# Side-chain swaps in a minibinder against heme oxygenase 2

The target is the bacterial heme oxygenase (staphylobilin-producing) 2.

Target sequence: MFIAMNRFKIKLGCEQEFIDIWKGRDSYLNEVSGFQSFNLLQGATNEEYTLFSSHAVWESRAAFDAWTKSEAFRKAHANAGSRRDIYLGHPQLECFEAVI

Starting binder sequence: SLEELYDYLYEEGEAELEEEARELYREFMRRFRRYWREVVRENARRGAGGRSEAELRVQLYESYGIFRAYMLAEYEERKRRQ

Folding the sequences together gives this model.
Amino acid sequence: MFIAMNRFKIKLGCEQEFIDIWKGRDSYLNEVSGFQSFNLLQGATNEEYTLFSSHAVWESRAAFDAWTKSEAFRKAHANAGSRRDIYLGHPQLECFEAVI
Amino acid sequence: SLEELYDYLYEEGEAELEEEARELYREFMRRFRRYWREVVRENARRGAGGRSEAELRVQLYESYGIFRAYMLAEYEERKRRQ
Repeated sequence: MFIAMNRFKIKLGCEQEFIDIWKGRDSYLNEVSGFQSFNLLQGATNEEYTLFSSHAVWESRAAFDAWTKSEAFRKAHANAGSRRDIYLGHPQLECFEAVI
Repeated sequence: SLEELYDYLYEEGEAELEEEARELYREFMRRFRRYWREVVRENARRGAGGRSEAELRVQLYESYGIFRAYMLAEYEERKRRQ
């Protein structure tokens, strides 16, 4: 089991807009071999931002790697980005392989 | 390759813009190129503890999308002032 988490710092007051952007995207992940599940997670809010993380579960690292080279990946990321400045900095991707 | 993905995003992103936006796009993309070079450099410094090429592909797409959104917001603001 391989888990990819991409962390976003979202400007205060923009939380629902960020959620709506993700709801409106077609990920095409249901078509991808080895994909298991996706959730968008809302974390803590401080004086500057609210933390969010995507949480994608894959059967294996190999399945995740193959997805990043696939047409589904390119279609999901083709220029459907936000037109508003709601982010602080750049997203931080962290990936994990289950060892137990 | 990672370079092929970068070139694809740069070229497709420029082609989708109206001519008037392309100069601003190139200005922002010079800044993005500096950012991305540092990401790759820092990753190389980490060696075995760094991100894989697949992880960097995801990061490239997401970071590019955010940078493009910043450029588009600036372009629209400049149009309002004219």

Every structure and every effect on binding described here comes from computation, not from experiment.

## 1. A69->L

Binder A69, in helix 3, only grazes the target loop residues S82, R83 and R84. The A69->L variant has far lower predicted affinity than the parent sequence, meaning the best design so far, here the starting one. The variant cannot be placed reliably on the target. Leucine may need more room than this loop leaves, and alanine stays.

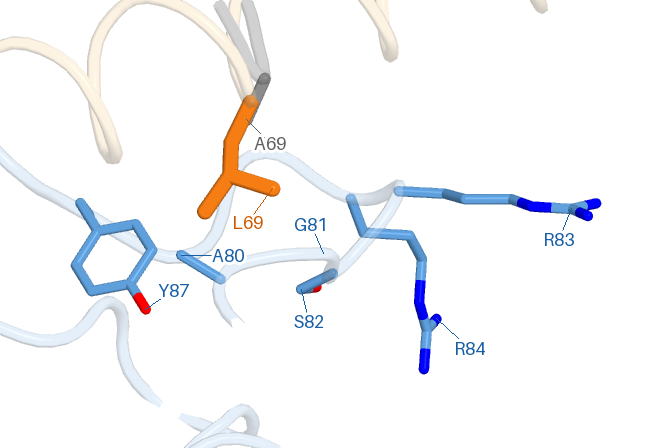
A69->L beside target S82, R83 and R84, with the old side chain gray, the new one orange and target residues blue. Here and below, any dashes link polar atoms that lie close in one sampled model; only those that persist from model to model count as bonds in the text.

## 2. S52->N

Binder S52 lies in the loop before helix 3 and brushes target R61. Carrying S52->N, the binder is essentially unchanged in predicted binding. Asparagine makes only glancing contact with target R61 and D65, probably too little to matter, and the swap is not kept.

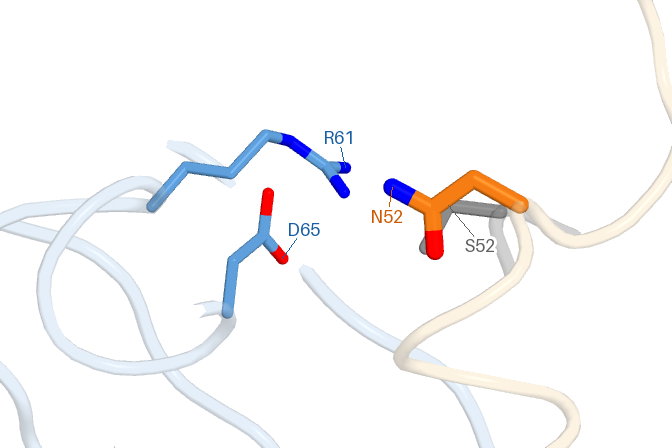
S52->N with target R61 and D65.

## 3. E55->L and R57->H

In helix 3, binder E55 forms a salt bridge with target R61 and lies against L93 and C95, while binder R57 rests on target T68 and K69. For E55->L with R57->H, modelled binding is much lower, and no dependable arrangement of the complex emerges. Losing the charged side chains may be responsible, but the trial cannot separate the swaps. Both are dropped.

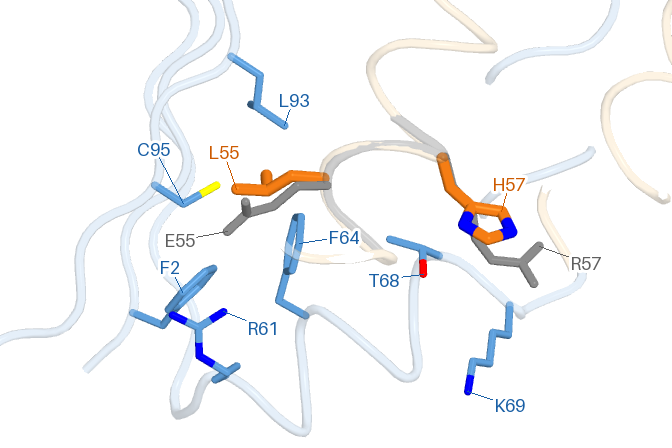
E55->L and R57->H laid onto the parent's pose, near target R61, T68, K69, L93 and C95.

## 4. A69->F

This trial puts an aromatic ring at binder A69, whose methyl group skims target S82, R83 and R84. Following A69->F, the complex shows impaired predicted binding, and its geometry is uncertain. As with leucine, crowding against the loop is a plausible cause, although the larger phenylalanine costs less, so size alone is not the explanation. The parent sequence stands.

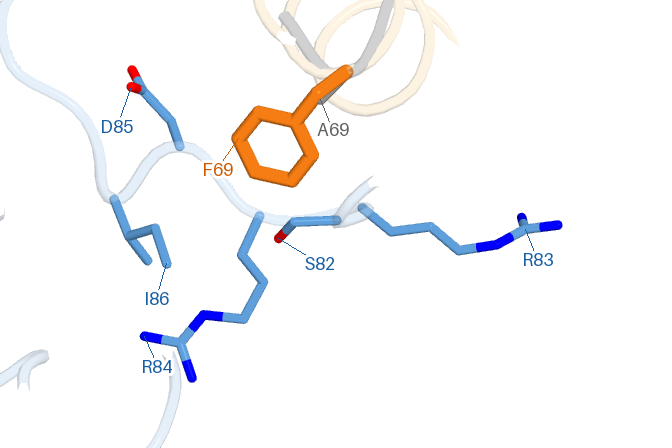
A69->F laid onto the parent's pose, beside target residues S82 to I86.

## 5. V58->P

Binder V58, in helix 3, sits against a hydrophobic patch formed by target F64, F73 and L93. When V58->P is introduced, the complex is predicted to be far weaker, with no trustworthy placement of the binder. Proline lacks the backbone NH that a helix uses for hydrogen bonding, so it probably disturbs both the helix and its fit to the patch. Valine is retained.

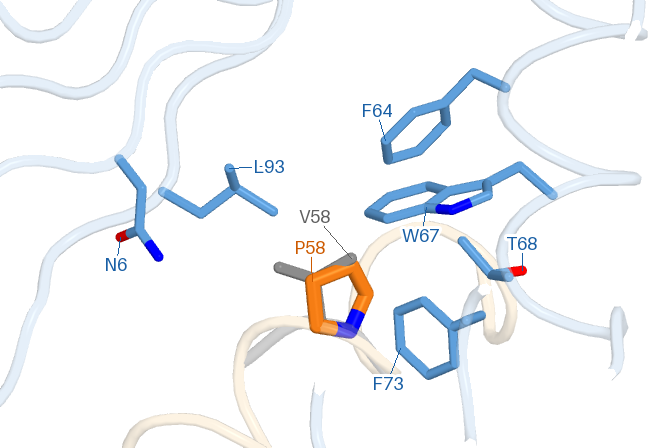
V58->P laid onto the parent's pose, among target F64, W67, F73 and L93.

## 6. A54->S

Binder A54, near the start of helix 3, nestles against F64, D65 and T68 of a target helix. The A54->S variant has a predicted affinity similar to that of the parent sequence. Serine keeps those contacts and hydrogen-bonds to target D65 and T68, while binder R57 gains a bond to the T68 backbone. The new bonds may only repay the cost of taking polar groups out of water. The swap is not carried forward.

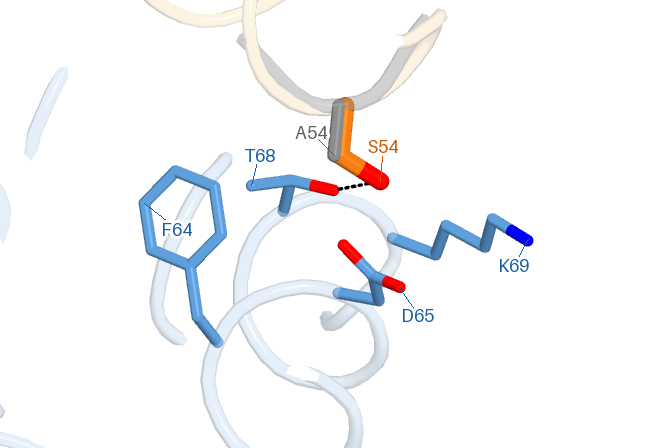
A54->S with target F64, D65, T68 and K69.

## 7. E62->Q

Binder E62, in helix 3, hydrogen-bonds to target H77. Carrying E62->Q, the binder is expected to bind about as well as the parent sequence. Glutamine gives up that bond and leans on target F8 and P91 instead, which suggests that the charge and the bond are replaceable. The parent sequence remains as it is.

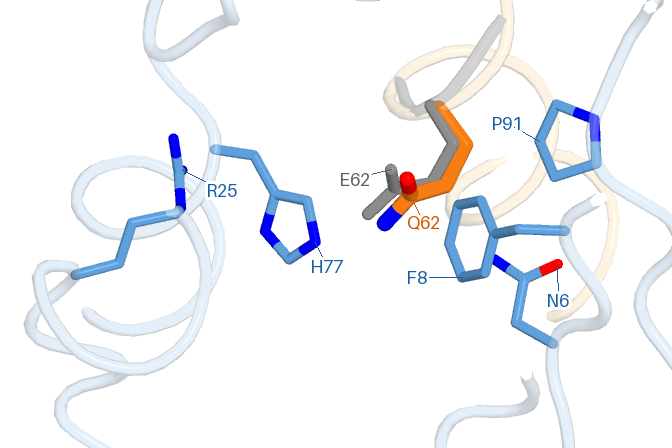
E62->Q with target F8, H77 and P91.

## 8. V58->D

This swap puts a carboxylate where binder V58 meets target F64, F73 and L93. For V58->D, computed binding is far lower, and the binder finds no convincing position. A charge here would likely shed its water with little compensation from these nonpolar side chains. The swap is discarded.

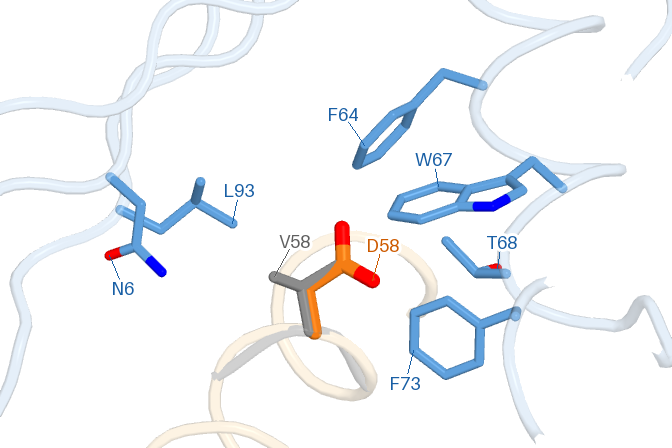
V58->D laid onto the parent's pose, among target F64, W67, F73 and L93.

## 9. I66->V

Binder I66, in helix 3, contacts Y87 and P91 in a target loop. Following I66->V, the complex shows improved predicted binding. Valine keeps the same partners, and contacts appear elsewhere: binder E62 reaches target P91, binder Y70 hydrogen-bonds to the backbone of target G89, and the backbones of binder A73 and target R83 bond to each other. Trimming a carbon may let the helix settle closer to the loop. The swap enters the parent sequence.

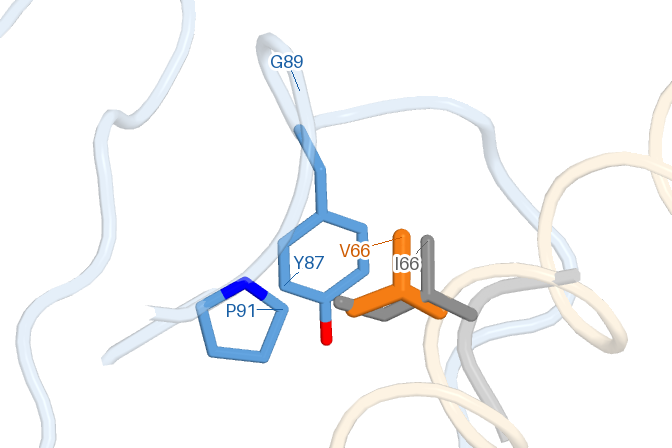
I66->V with target Y87, G89 and P91.

## 10. A54->T and V58->E

Binder A54 touches target F64, D65 and T68, and binder V58 now contacts target W67 as well as F64, F73 and L93. When A54->T and V58->E are introduced, the modelled complex is much weaker, and its contacts cannot be read with confidence. A charge on the hydrophobic patch is a likely cause, as with aspartate, but threonine may contribute too. Neither swap is kept.

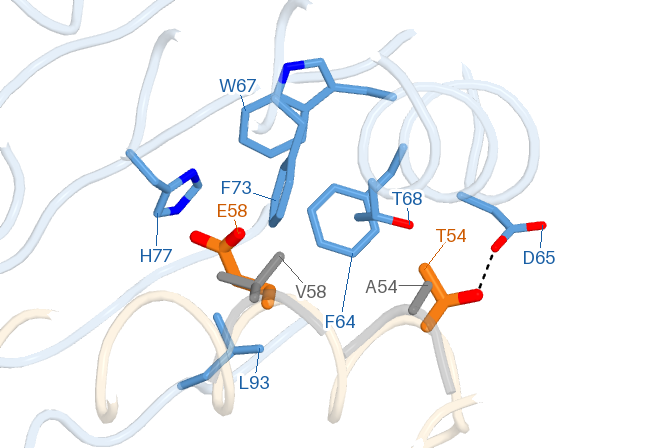
A54->T and V58->E with target F64, D65, W67, T68, F73 and L93.

## 11. Y61->A

Binder Y61, in helix 3, lies against target F73 and H77. The Y61->A variant has higher predicted affinity than the parent sequence. Alanine still reaches both residues, although binder E55 loses its salt bridge to target R61, and binder Y70 and A73 lose their bonds to the backbones of target Y87 and R83, respectively. The contacts do not explain the gain; perhaps the ring is bulkier than the site comfortably allows. The swap is carried forward.

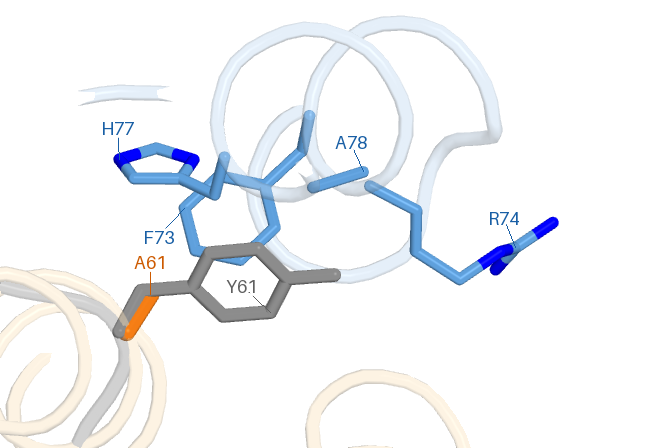
Y61->A with target F73, R74, H77 and A78.

## 12. Y70->K

Binder Y70, in helix 3, rests on target D85 and Y87 and hydrogen-bonds to the G89 backbone. Carrying Y70->K, the binder is improved in predicted binding. Lysine lies along target D85, forms a salt bridge with it and bonds to the Y87 backbone. A flexible, positive side chain appears to suit this acidic spot better than a ring does. The parent sequence takes on K70.

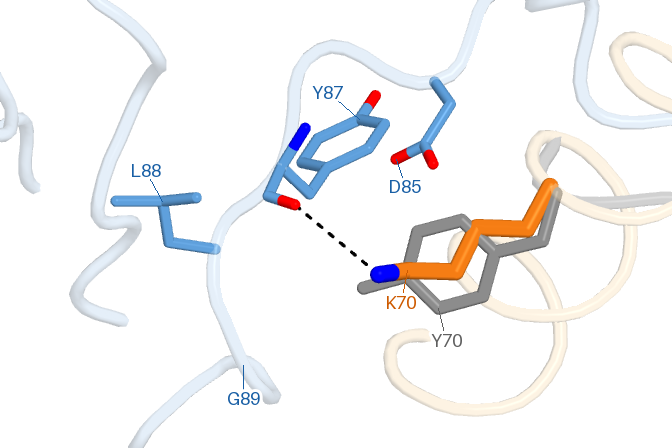
Y70->K with target D85, Y87, L88 and G89.

## 13. Y35->Q

Binder Y35 reaches from helix 2 to lie against target H90. For Y35->Q, computed binding holds roughly steady. Glutamine scarcely meets H90, while binder R68 gains a hydrogen bond to target N79. Either the ring contributes little or the new bond offsets its loss. Tyrosine stays.

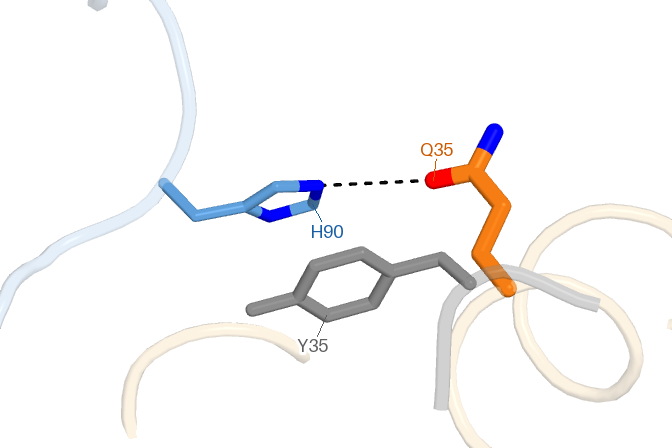
Y35->Q with target H90.

## 14. Q59->M and E62->A

In helix 3, binder Q59 has no lasting contact with the target, whereas binder E62 now forms a salt bridge with target R25, bonds to H77 and touches P91. Following Q59->M and E62->A, the complex shows improved modelled binding. Methionine reaches target L93, and alanine keeps only the P91 contact. Added nonpolar packing, removal of a partly buried charge, or both could account for the gain. The swaps enter the parent sequence together.

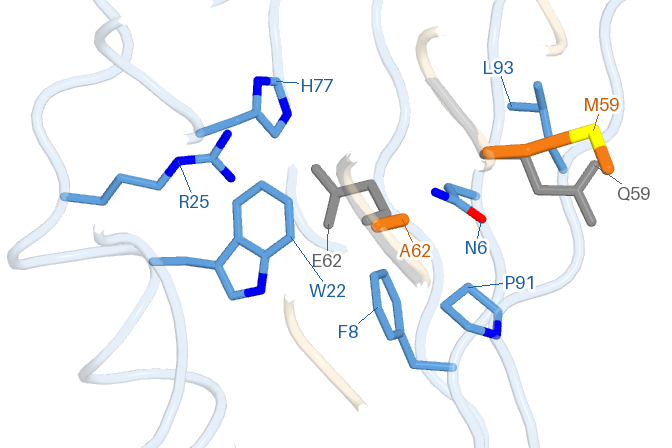
Q59->M and E62->A with target R25, H77, P91 and L93.

## 15. E55->L

Binder E55 lies across L93 and C95 on a target strand, now without its salt bridge. When E55->L is introduced alone, the predicted complex is far weaker. Leucine keeps those partners and adds target F64, so the contacts do not account for the loss. Glutamate may offer a longer-range attraction or a shape that leucine cannot match, and it is retained.

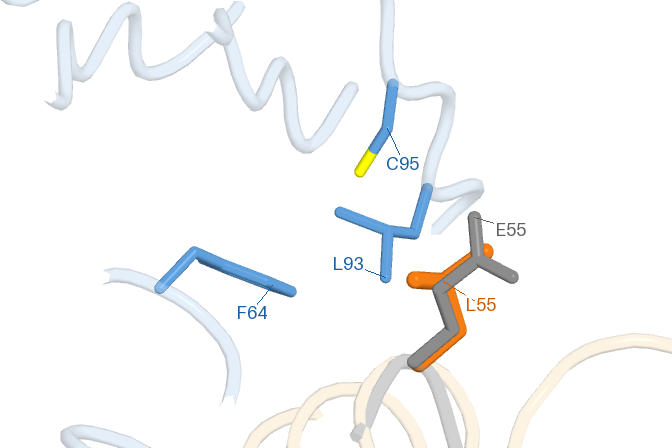
E55->L with target F64, L93 and C95.

## 16. A54->T and R57->Q

Binder A54 fits against target F64, D65 and T68, and binder R57 runs alongside target T68 and K69. The variant with A54->T and R57->Q has much lower predicted affinity. Threonine hydrogen-bonds to target D65 but loses F64, and glutamine only brushes target T68 and F73. The hold on this target helix seems to loosen, though neither swap can be blamed alone. Both are dropped.

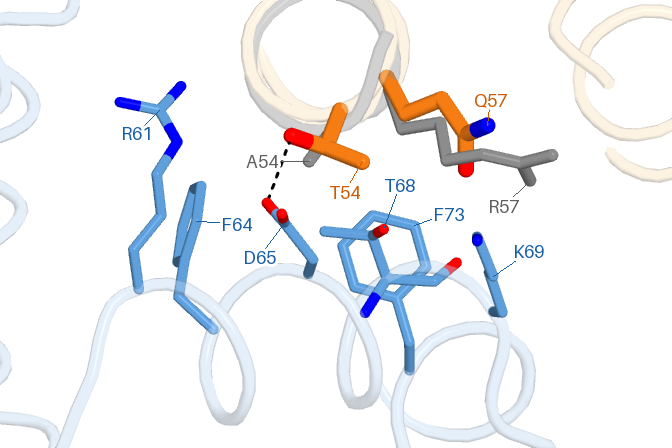
A54->T and R57->Q with target F64, D65, T68, K69 and F73.

## 17. A54->P and V66->K

Binder A54 meets target F64, D65 and T68, while binder V66 sits against target Y87 and P91. Carrying A54->P and V66->K, the binder is severely impaired in predicted binding and has no well-defined position on the target. Proline could disturb the start of helix 3, and lysine brings length and charge to a site that favors compact valine. Their effects cannot be separated, and the parent sequence stands.

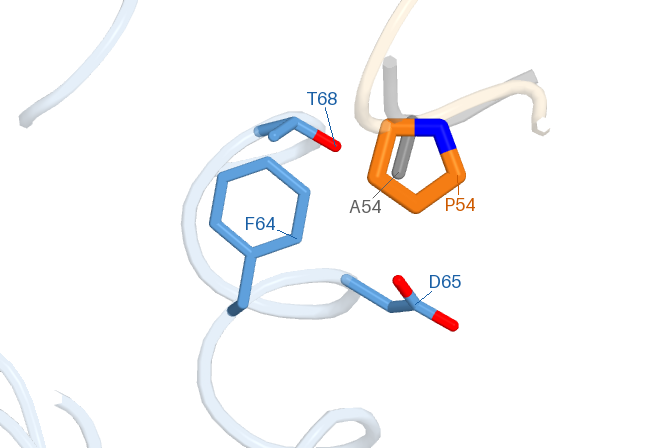
A54->P laid onto the parent's pose, beside target F64, D65 and T68.

## 18. A54->T

Here threonine alone replaces binder A54, which faces target F64, D65 and T68. For A54->T, predicted binding is lower. Threonine retains these contacts and adds a hydrogen bond to D65. Since serine is tolerated in an earlier parent sequence, the likely difficulty is threonine's extra methyl branch, which may crowd the site or strain the helix. The loss is smaller than in trial 16, suggesting that R57->Q adds its own cost there. Alanine stays.

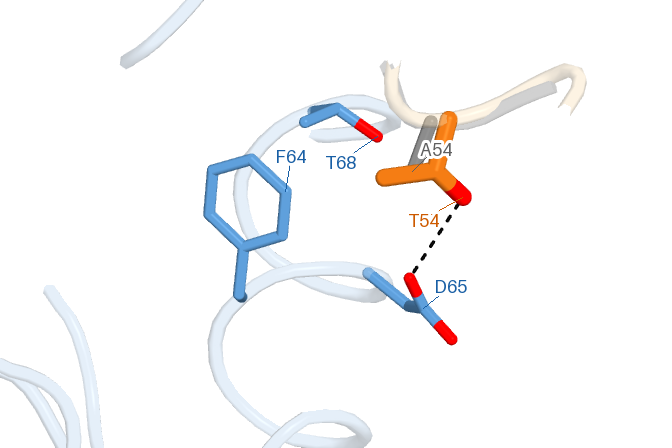
A54->T with target F64, D65 and T68.

## What the target asks of a binder

The best design overall carries Q59->M, Y61->A, E62->A, I66->V and Y70->K, and is predicted to bind far better than the starting sequence.

Final binder sequence: SLEELYDYLYEEGEAELEEEARELYREFMRRFRRYWREVVRENARRGAGGRSEAELRVMLAASYGVFRAKMLAEYEERKRRQ

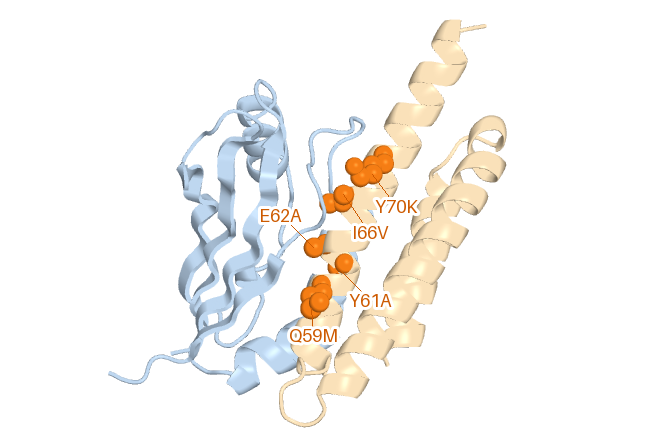
The whole final complex, with the target pale blue, the binder pale orange and the side chains that differ from the start as orange spheres.

Helix 3 carries most of the modelled interface. Binder L5, Y8 and L9 in helix 1 add contacts along the target helix from F73 to A78, and binder R51 bonds to the backbone of target L93, but these positions are untested. Binder Y35, beside target H90, tolerates glutamine.

On the target's hydrophobic surfaces, the predictions favor mostly compact, nonpolar side chains: valine at binder position 58 against target F64, F73 and L93, alanine at 61 against target F73 and H77, and valine at 66 against target Y87 and P91. Methionine at binder position 59 and alanine at 62 are favored as a pair. Small residues are also preferred at 54, which accepts alanine or serine, and at 69, where alanine outperforms both larger replacements.

Charges are favored toward the ends of this stretch. Binder K70 pairs with target D85, binder E55 does much better than leucine for reasons the contacts leave unclear, and binder R57 seems worth keeping, although it is changed only in combined swaps.

The predictions argue against proline or an acidic residue at binder position 58, bulky hydrophobic residues at 69, threonine at 54, and proline at 54 combined with lysine at 66. Extra hydrogen bonds do not reliably improve predicted binding, and a close, uncrowded fit along helix 3 appears to matter more.